# Fitting a minibinder to an interferon tau-like protein

A surface that mixes greasy side chains with charged and polar ones poses a double problem: a binder must cover the former without stranding the latter, which lose water as the surfaces meet. The target here was such a surface, the mostly helical face of an interferon tau-like protein from Callorhinchus milii. All structures and changes in binding came from computation, not experiment.

Target sequence: MAVHYQCGLSLFAMLCVSLTLGCSTLRLQKILIATTLNTLDEMGGRVPRHCVAVGAEQGIASPDLRLLLQPLQNNDRILLLHKTFQHLNKIFHKNMKSVTWDLTQVNHFRELLVTQRDVVKDCIHDSASDSKLSALSTIHTYFRKLQNFLKAKRYSACAWEVIRMETRAHLQQILILTARMTKGN

Starting minibinder, 71 residues: DFDIDKVKKEVKKMAKEFKKKGVSDPEGAERILDYLMDVFDRLVAQGESDEVLMAVARLIDKVARKLLKLQ

Predicted starting complex, target first:
Amino acid sequence: MAVHYQCGLSLFAMLCVSLTLGCSTLRLQKILIATTLNTLDEMGGRVPRHCVAVGAEQGIASPDLRLLLQPLQNNDRILLLHKTFQHLNKIFHKNMKSVTWDLTQVNHFRELLVTQRDVVKDCIHDSASDSKLSALSTIHTYFRKLQNFLKAKRYSACAWEVIRMETRAHLQQILILTARMTKGN
Amino acid sequence: DFDIDKVKKEVKKMAKEFKKKGVSDPEGAERILDYLMDVFDRLVAQGESDEVLMAVARLIDKVARKLLKLQ
Repeated sequence: MAVHYQCGLSLFAMLCVSLTLGCSTLRLQKILIATTLNTLDEMGGRVPRHCVAVGAEQGIASPDLRLLLQPLQNNDRILLLHKTFQHLNKIFHKNMKSVTWDLTQVNHFRELLVTQRDVVKDCIHDSASDSKLSALSTIHTYFRKLQNFLKAKRYSACAWEVIRMETRAHLQQILILTARMTKGN
Repeated sequence: DFDIDKVKKEVKKMAKEFKKKGVSDPEGAERILDYLMDVFDRLVAQGESDEVLMAVARLIDKVARKLLKLQ
């Protein structure tokens, strides 16, 4: 029963039924991330070449989420993943008037972000460990800089393409991390 | 040896069987999905390239979307 309430019955209800009860949600998370990656690609298509240079000029150091979360226990990784989806959710609800992306796919992508945030949230077990504090700070600082970049570029189409490229890399890293967590890390 | 072309052929064969029976076999879609996820995990453990991993992830998405349509 707990495994169903974050998925809703309309999106991936059968997939939620196939998972074990409790916080054994890694199979569902893998499926959701794979679908989210493809939806991200479909909504915007190929990144325009001139927009790639804008990202390079930004100077924001993008963390490698695999390396950042690898030394942490699974409970702490789940907390950091939740924070990551929280930040992505906030960003992708900002002003997108400048993009010519497929609005149906944008809405689907936003729904997938909400679902992943909520599915991961139910698995958080707070720990007294200090080892996660540096990773929490790194993630918070990075996403604050990314939001400031988007605002400074006045939510331009190329700034959004930079966000899409950064997000794709993060989702790819998260997907690979979940496979390692499944194999007992 | 894992071969991405072999995985694509296996998924194609399973999808054909699906089409032939109509669109009423969600259990078959779930079996294909479980197979692809196990393959993905084994490829990560073997240190396969990100390109190969993402090709399998795309197949996972295609099967997941088909499973949703079978409902």

Every swap was made in the binder, whose second and third helices faced the target. Each round was compared with the current lead, initially the starting design.

## Helix 3 opposite target Thr35 and Asn38

Round 1 tried Asp41→Leu + Asp61→Pro + Leu67→Phe. Asp41 had formed a salt bridge with target Lys30, Asp61 had hydrogen-bonded to target Thr35 and Asn38, and Leu67 had grazed target Leu15. Predicted binding was far weaker, and no reliable bound arrangement emerged. Proline may have disrupted helix 3, though the lost salt bridge was also suspect.

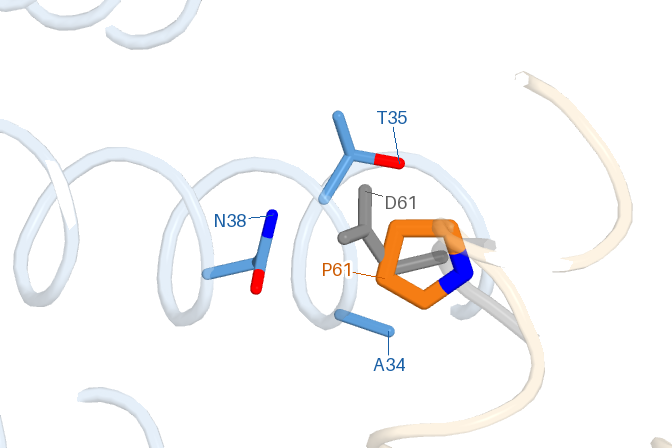
Asp61→Pro beside target Ala34, Thr35 and Asn38, with the old side chain gray, the new one orange and target residues blue. Throughout, dashed lines are the polar contacts of just the one model drawn; some don't hold up in repeat predictions, and the text doesn't count them.

Round 2 combined Leu33→Phe + Arg58→Asn + Asp61→Glu. Besides Asp61's hydrogen bonds, this involved Leu33's packing on target Ile31 and Arg58's proximity to the like-charged target Arg168. The predicted effect was strongly negative. The binder could not be placed with confidence, so crowding by the larger Phe33 or Glu61 remained a guess.

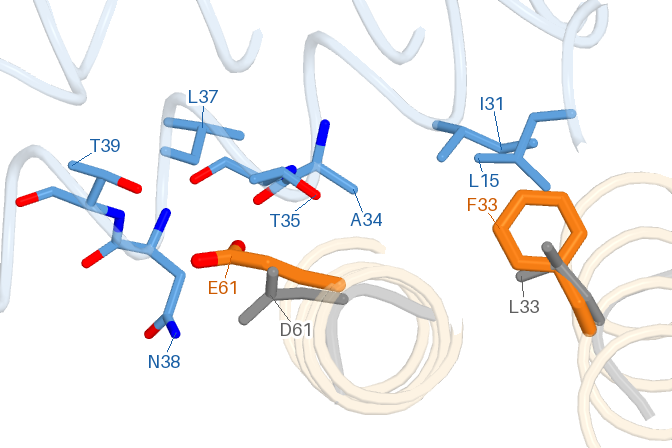
Asp61→Glu and Leu33→Phe overlaid on the earlier pose, near target Ile31, Thr35 and Asn38.

In round 3 came Glu30→Leu + Asp61→Asn + Ala64→Gly. Glu30 had no steady partner, Asp61 had its two polar ones, and Ala64 had brushed target Ile31 and Thr35. Predicted affinity was much lower. With the pose again uncertain, no contacts explained the loss. All three rounds had changed Asp61, but never alone.

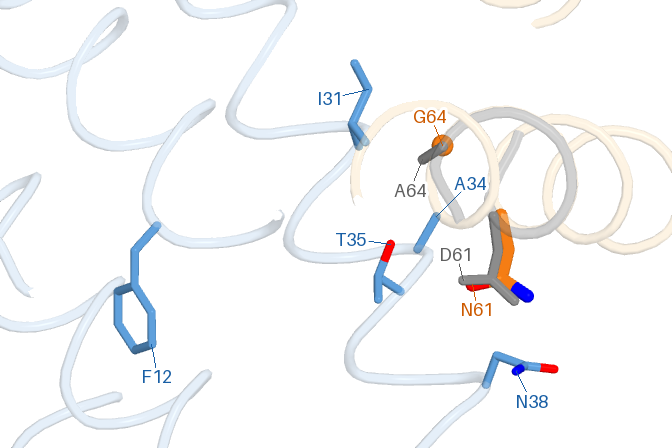
Asp61→Asn and Ala64→Gly near target Ile31, Thr35 and Asn38.

## The flanking target arginines

Round 4 changed that unpartnered glutamate alone, with Glu30→Asn. Predicted binding was stronger, and this design became the current lead. Asn30 hydrogen-bonded to target Arg27, including through a backbone contact, while binder Met54 gained packing on target Leu37. The shorter amide probably met Arg27 at a better geometry, which charge alone had not secured.

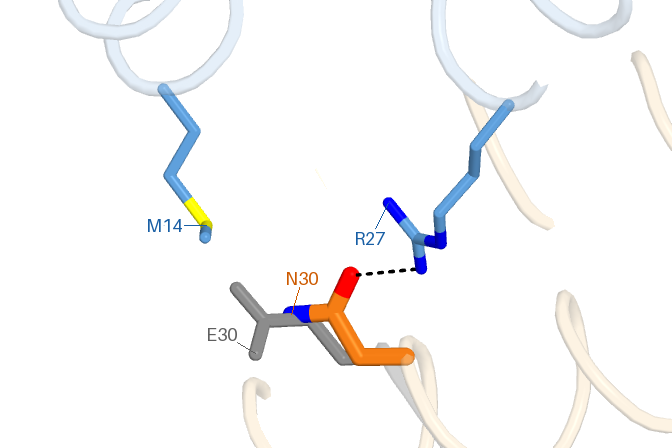
Glu30→Asn beside target Met14 and Arg27.

Round 5, Met54→Glu, replaced a side chain resting on target Leu37 and Gln172. The predicted effect was negative, so methionine stayed. Glu54 formed a salt bridge with target Arg168 but gave up the packing. An ion pair must repay the cost of shedding water, and this one apparently could not replace the nonpolar contact too.

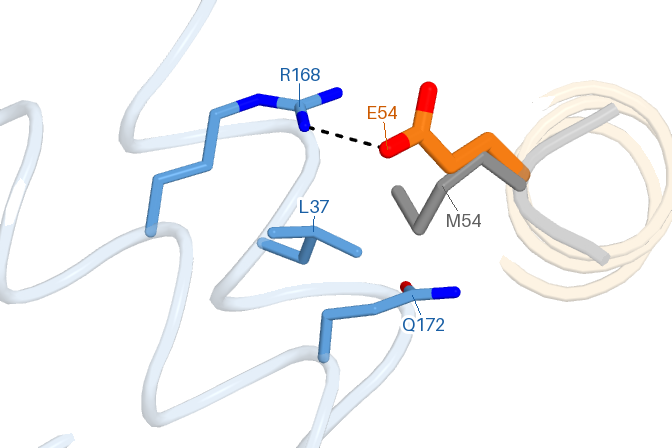
Met54→Glu among target Leu37, Arg168 and Gln172.

## Packing along both helices

Round 6 introduced Asp61→Gly + Ala64→Gly + Leu68→Met. Asp61 had bonded to target Thr35 and Asn38 but also lay near the like-charged target Glu42. Ala64 had made only glancing contacts, and Leu68 had leaned on target Phe12. Predicted affinity was higher, and all three swaps entered the current lead.

The binder shifted, leaving both glycines in light contact and settling Met68 on target Leu11, His108 and Leu112. Binder Arg65 traded its bonds to target Thr39 and Glu42 for contacts with target Asn38 and Gln105. Glycine usually destabilizes helices, but here it may have made room and removed a repulsion. That would fit round 3, where Gly64 accompanied a bulkier residue at 61, although no swap was isolated.

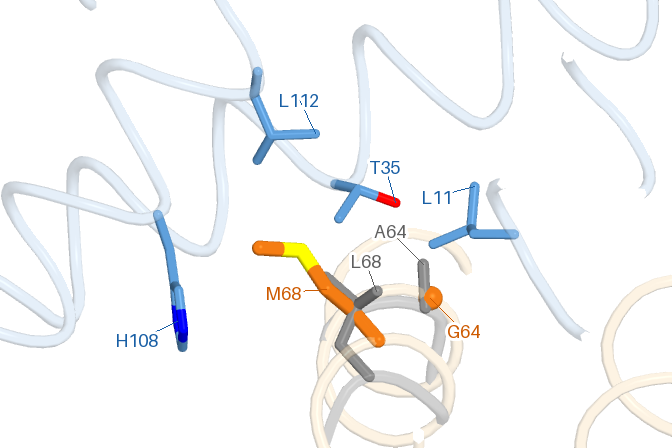
Leu68→Met and Ala64→Gly near target Leu11, Thr35, His108 and Leu112, with the old binder overlaid on the new pose.

Round 7 made Met37→Leu + Asp50→Glu + Ile60→Met. On the target, Met37 had covered Arg27, Lys30 and Ile31, Asp50 had paired with Arg66 and Arg180, and Ile60 had touched Ile31 and Ala34. Predicted binding grew stronger, making this the current lead. Leu37 kept the same partners, Glu50 kept the Arg66 bridge, and Met60 kept Ala34. Binder Val44 gained packing on target Arg180, and binder Arg65 recovered its bond to target Thr39. A subtly better fit was plausible, but the contacts did not single out a cause.

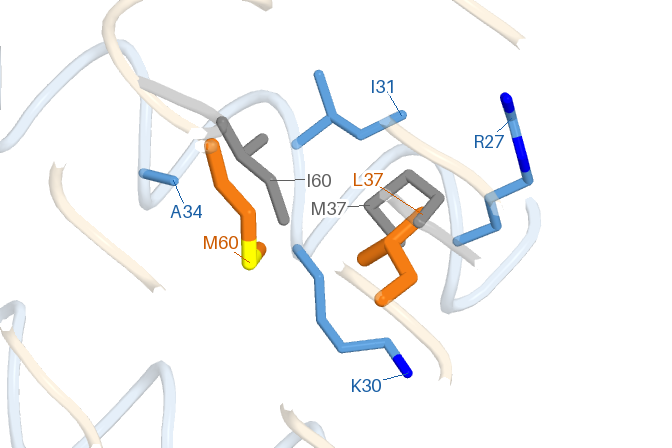
Met37→Leu and Ile60→Met against target Arg27, Lys30, Ile31 and Ala34.

Round 8 tested Met60→Trp + Arg65→Gln + Met68→Leu. Met60 had sat on target Ala34, Arg65 had hydrogen-bonded to target Asn38, Thr39 and Gln105, and Met68 had spanned target Leu11 and Leu112. Predicted affinity came out far lower. Trp60 added contact with target Lys30, but Gln65 lost the Asn38 bond and Leu68 lost Leu112. The pose moved, perhaps pushed by the bulky indole, and binder Asn30 let go of target Arg27.

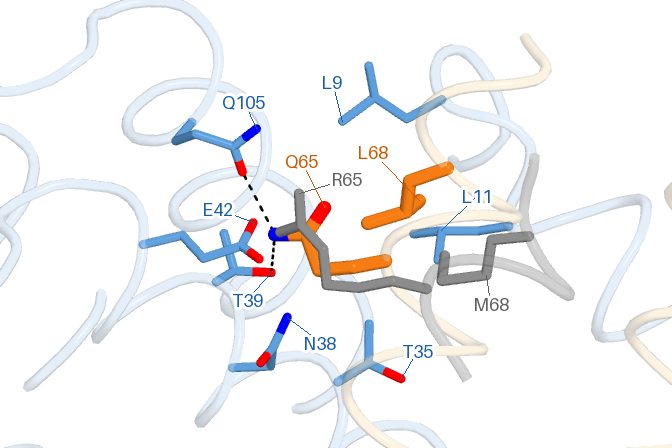
Arg65→Gln and Met68→Leu near target Leu11, Asn38, Thr39 and Gln105.

Round 9 enlarged three side chains through Asp34→Glu + Leu37→Tyr + Val44→Ile. Asp34 had bridged to target Arg27, Leu37 had covered target Arg27, Lys30 and Ile31, and Val44 had met target Ile176, Ala179 and Arg180. A large negative effect was predicted. Glu34 only skimmed Arg27, Tyr37 lost Ile31, and Ile44 lost Ile176. Extra bulk probably spoiled a close fit, even where the charge was preserved.

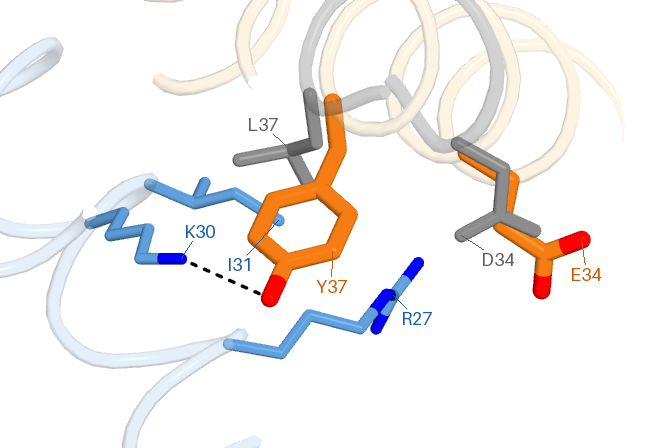
Leu37→Tyr and Asp34→Glu beside target Arg27, Lys30 and Ile31.

Round 10 brought Phe40→Leu + Ala57→Leu + Met68→Trp. Phe40 had packed against target Leu175 and Ala179, Ala57 had scarcely reached target Ala34 and Leu175, and Met68 had lain on target Leu11 and Leu112. Predicted binding was weaker. Leu57 took over Leu175 from position 40, while Trp68 left Leu11 and spread across target Phe12, His108, Glu111 and Leu112. Binder Val44 and Met60 each lost a partner, suggesting that the new packing came at the expense of the old.

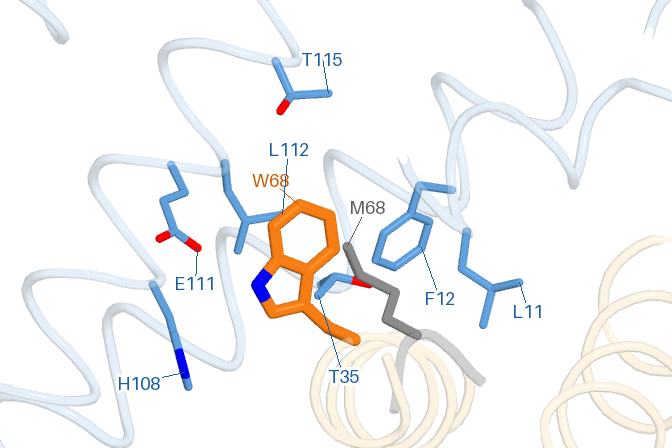
Met68→Trp among target Leu11, Phe12, His108, Glu111 and Leu112.

Round 11 applied Asp1→Asn + Val23→Ile + Met60→Ile. The first two were loop residues without steady target contacts, and Met60 had rested on target Ala34. Predicted affinity was essentially unchanged, and the current lead was kept. The loop positions remained unengaged, and Ile60 also packed on Ala34, hinting that Met60 had not driven round 7's gain.

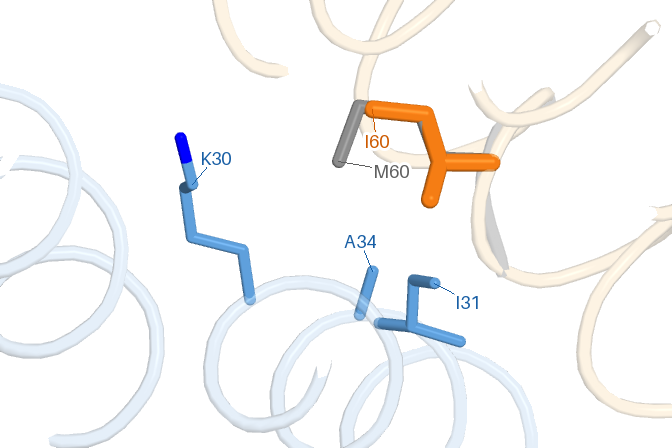
Met60→Ile beside target Lys30, Ile31 and Ala34.

## The charged and polar contacts

Round 12 comprised Asp41→Arg + Glu50→Ser + Arg65→Ala. Asp41 and Glu50 had formed salt bridges with target Lys30 and Arg66, respectively, and Arg65 had bonded to target Asn38, Thr39 and Gln105. Predicted binding was much weaker, with no dependable pose. Removing three polar anchors while placing a positive charge near Lys30 was the likely cause.

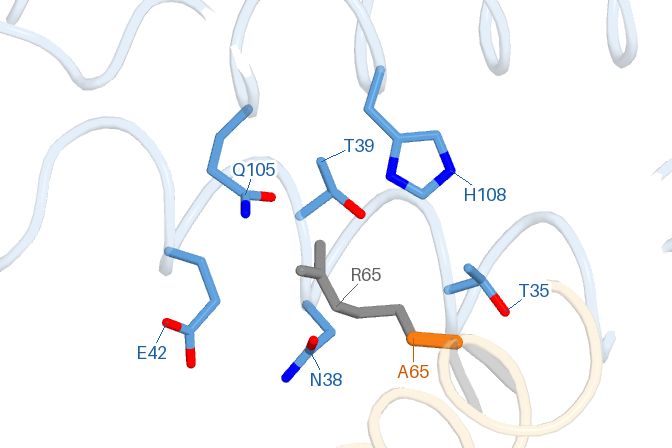
Arg65→Ala overlaid on the earlier pose, near target Asn38, Thr39 and Gln105.

Round 13 used Asn30→Glu + Glu50→Ala + Arg65→Asp, altering the residues bonded to target Arg27, target Arg66 and the target's Asn38 cluster, respectively. Predicted affinity was lower. Glu30 and Ala50 retained only faint contacts, and Asp65 sat near the like-charged target Glu42. Binder Lys69 formed a new salt bridge with Glu42, apparently too little compensation.

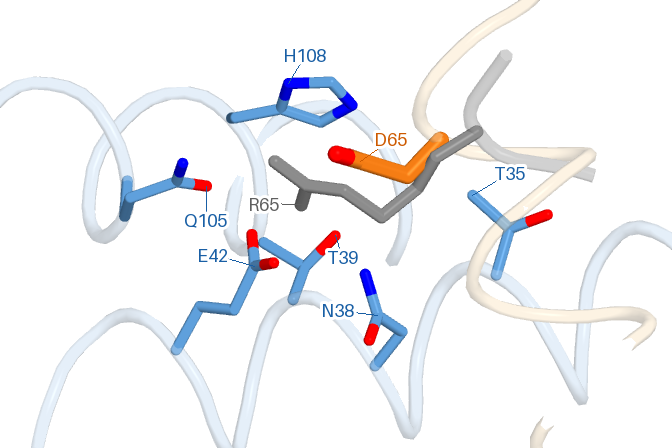
Arg65→Asp near target Asn38, Thr39, Glu42 and Gln105.

Round 14 was Leu37→Asn + Gly61→Ala + Arg65→Phe. Leu37 had packed on target Arg27, Lys30 and Ile31, Gly61 had just brushed the facing helix, and Arg65 had held its three hydrogen-bond partners. The predicted effect was sharply negative. Asn37 exchanged its packing for a hydrogen bond to Lys30, Ala61 pressed on target Ala34 and Asn38, and Phe65 merely grazed target Thr35. Putting a polar group on a greasy patch and a greasy ring on a polar one probably hurt.

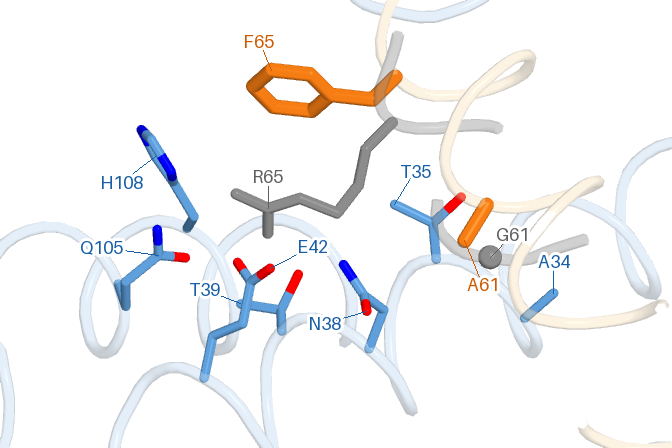
Arg65→Phe and Gly61→Ala near target Ala34, Thr35, Asn38 and Gln105.

Round 15 made the lone swap Asp34→Leu at the salt bridge to target Arg27. Predicted binding weakened. Leu34 hardly touched target Arg27 and Leu28, and binder Asn30 lost its Arg27 bond too. Together with Glu34 in round 9, this suggested that both charge and length mattered here.

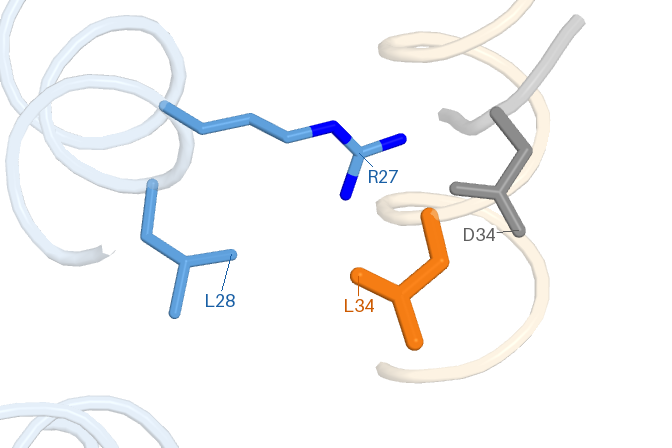
Asp34→Leu beside target Arg27 and Leu28.

## What this surface wants

The best design came from round 7 and carried Glu30→Asn + Met37→Leu + Asp50→Glu + Ile60→Met + Asp61→Gly + Ala64→Gly + Leu68→Met. Its interface was modelled with confidence, and its predicted binding was far stronger than the starting design's.

Final sequence: DFDIDKVKKEVKKMAKEFKKKGVSDPEGANRILDYLLDVFDRLVAQGESEEVLMAVARLMGKVGRKLMKLQ

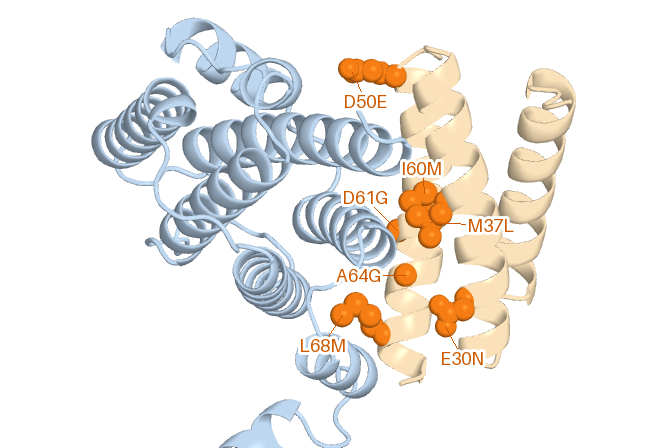
The final complex, with the target pale blue, the binder pale orange and side chains differing from the start as orange spheres.

On helix 2, the predictions favored Asn30 and Asp34 at target Arg27, an acid at 41 for target Lys30, and leucines at 33 and 37 on target Ile31. Binder Phe40, Val44, Leu53 and Met54 supplied nonpolar cover around target Leu175, Ile176 and Ala179.

On helix 3, they favored an acid at 50 for target Arg66, methionine or isoleucine at 60, and glycines at 61 and 64. Arg65 suited target Asn38, Thr39 and Gln105, while Met68 reached target Leu11 and Leu112.

Single swaps gave the clearest support for Asn30, Asp34 and Met54, whereas the other preferences rested on grouped swaps or modelled contacts. The predictions disfavored added bulk in snug positions, like charges facing each other, and giving up packing for a lone polar bond.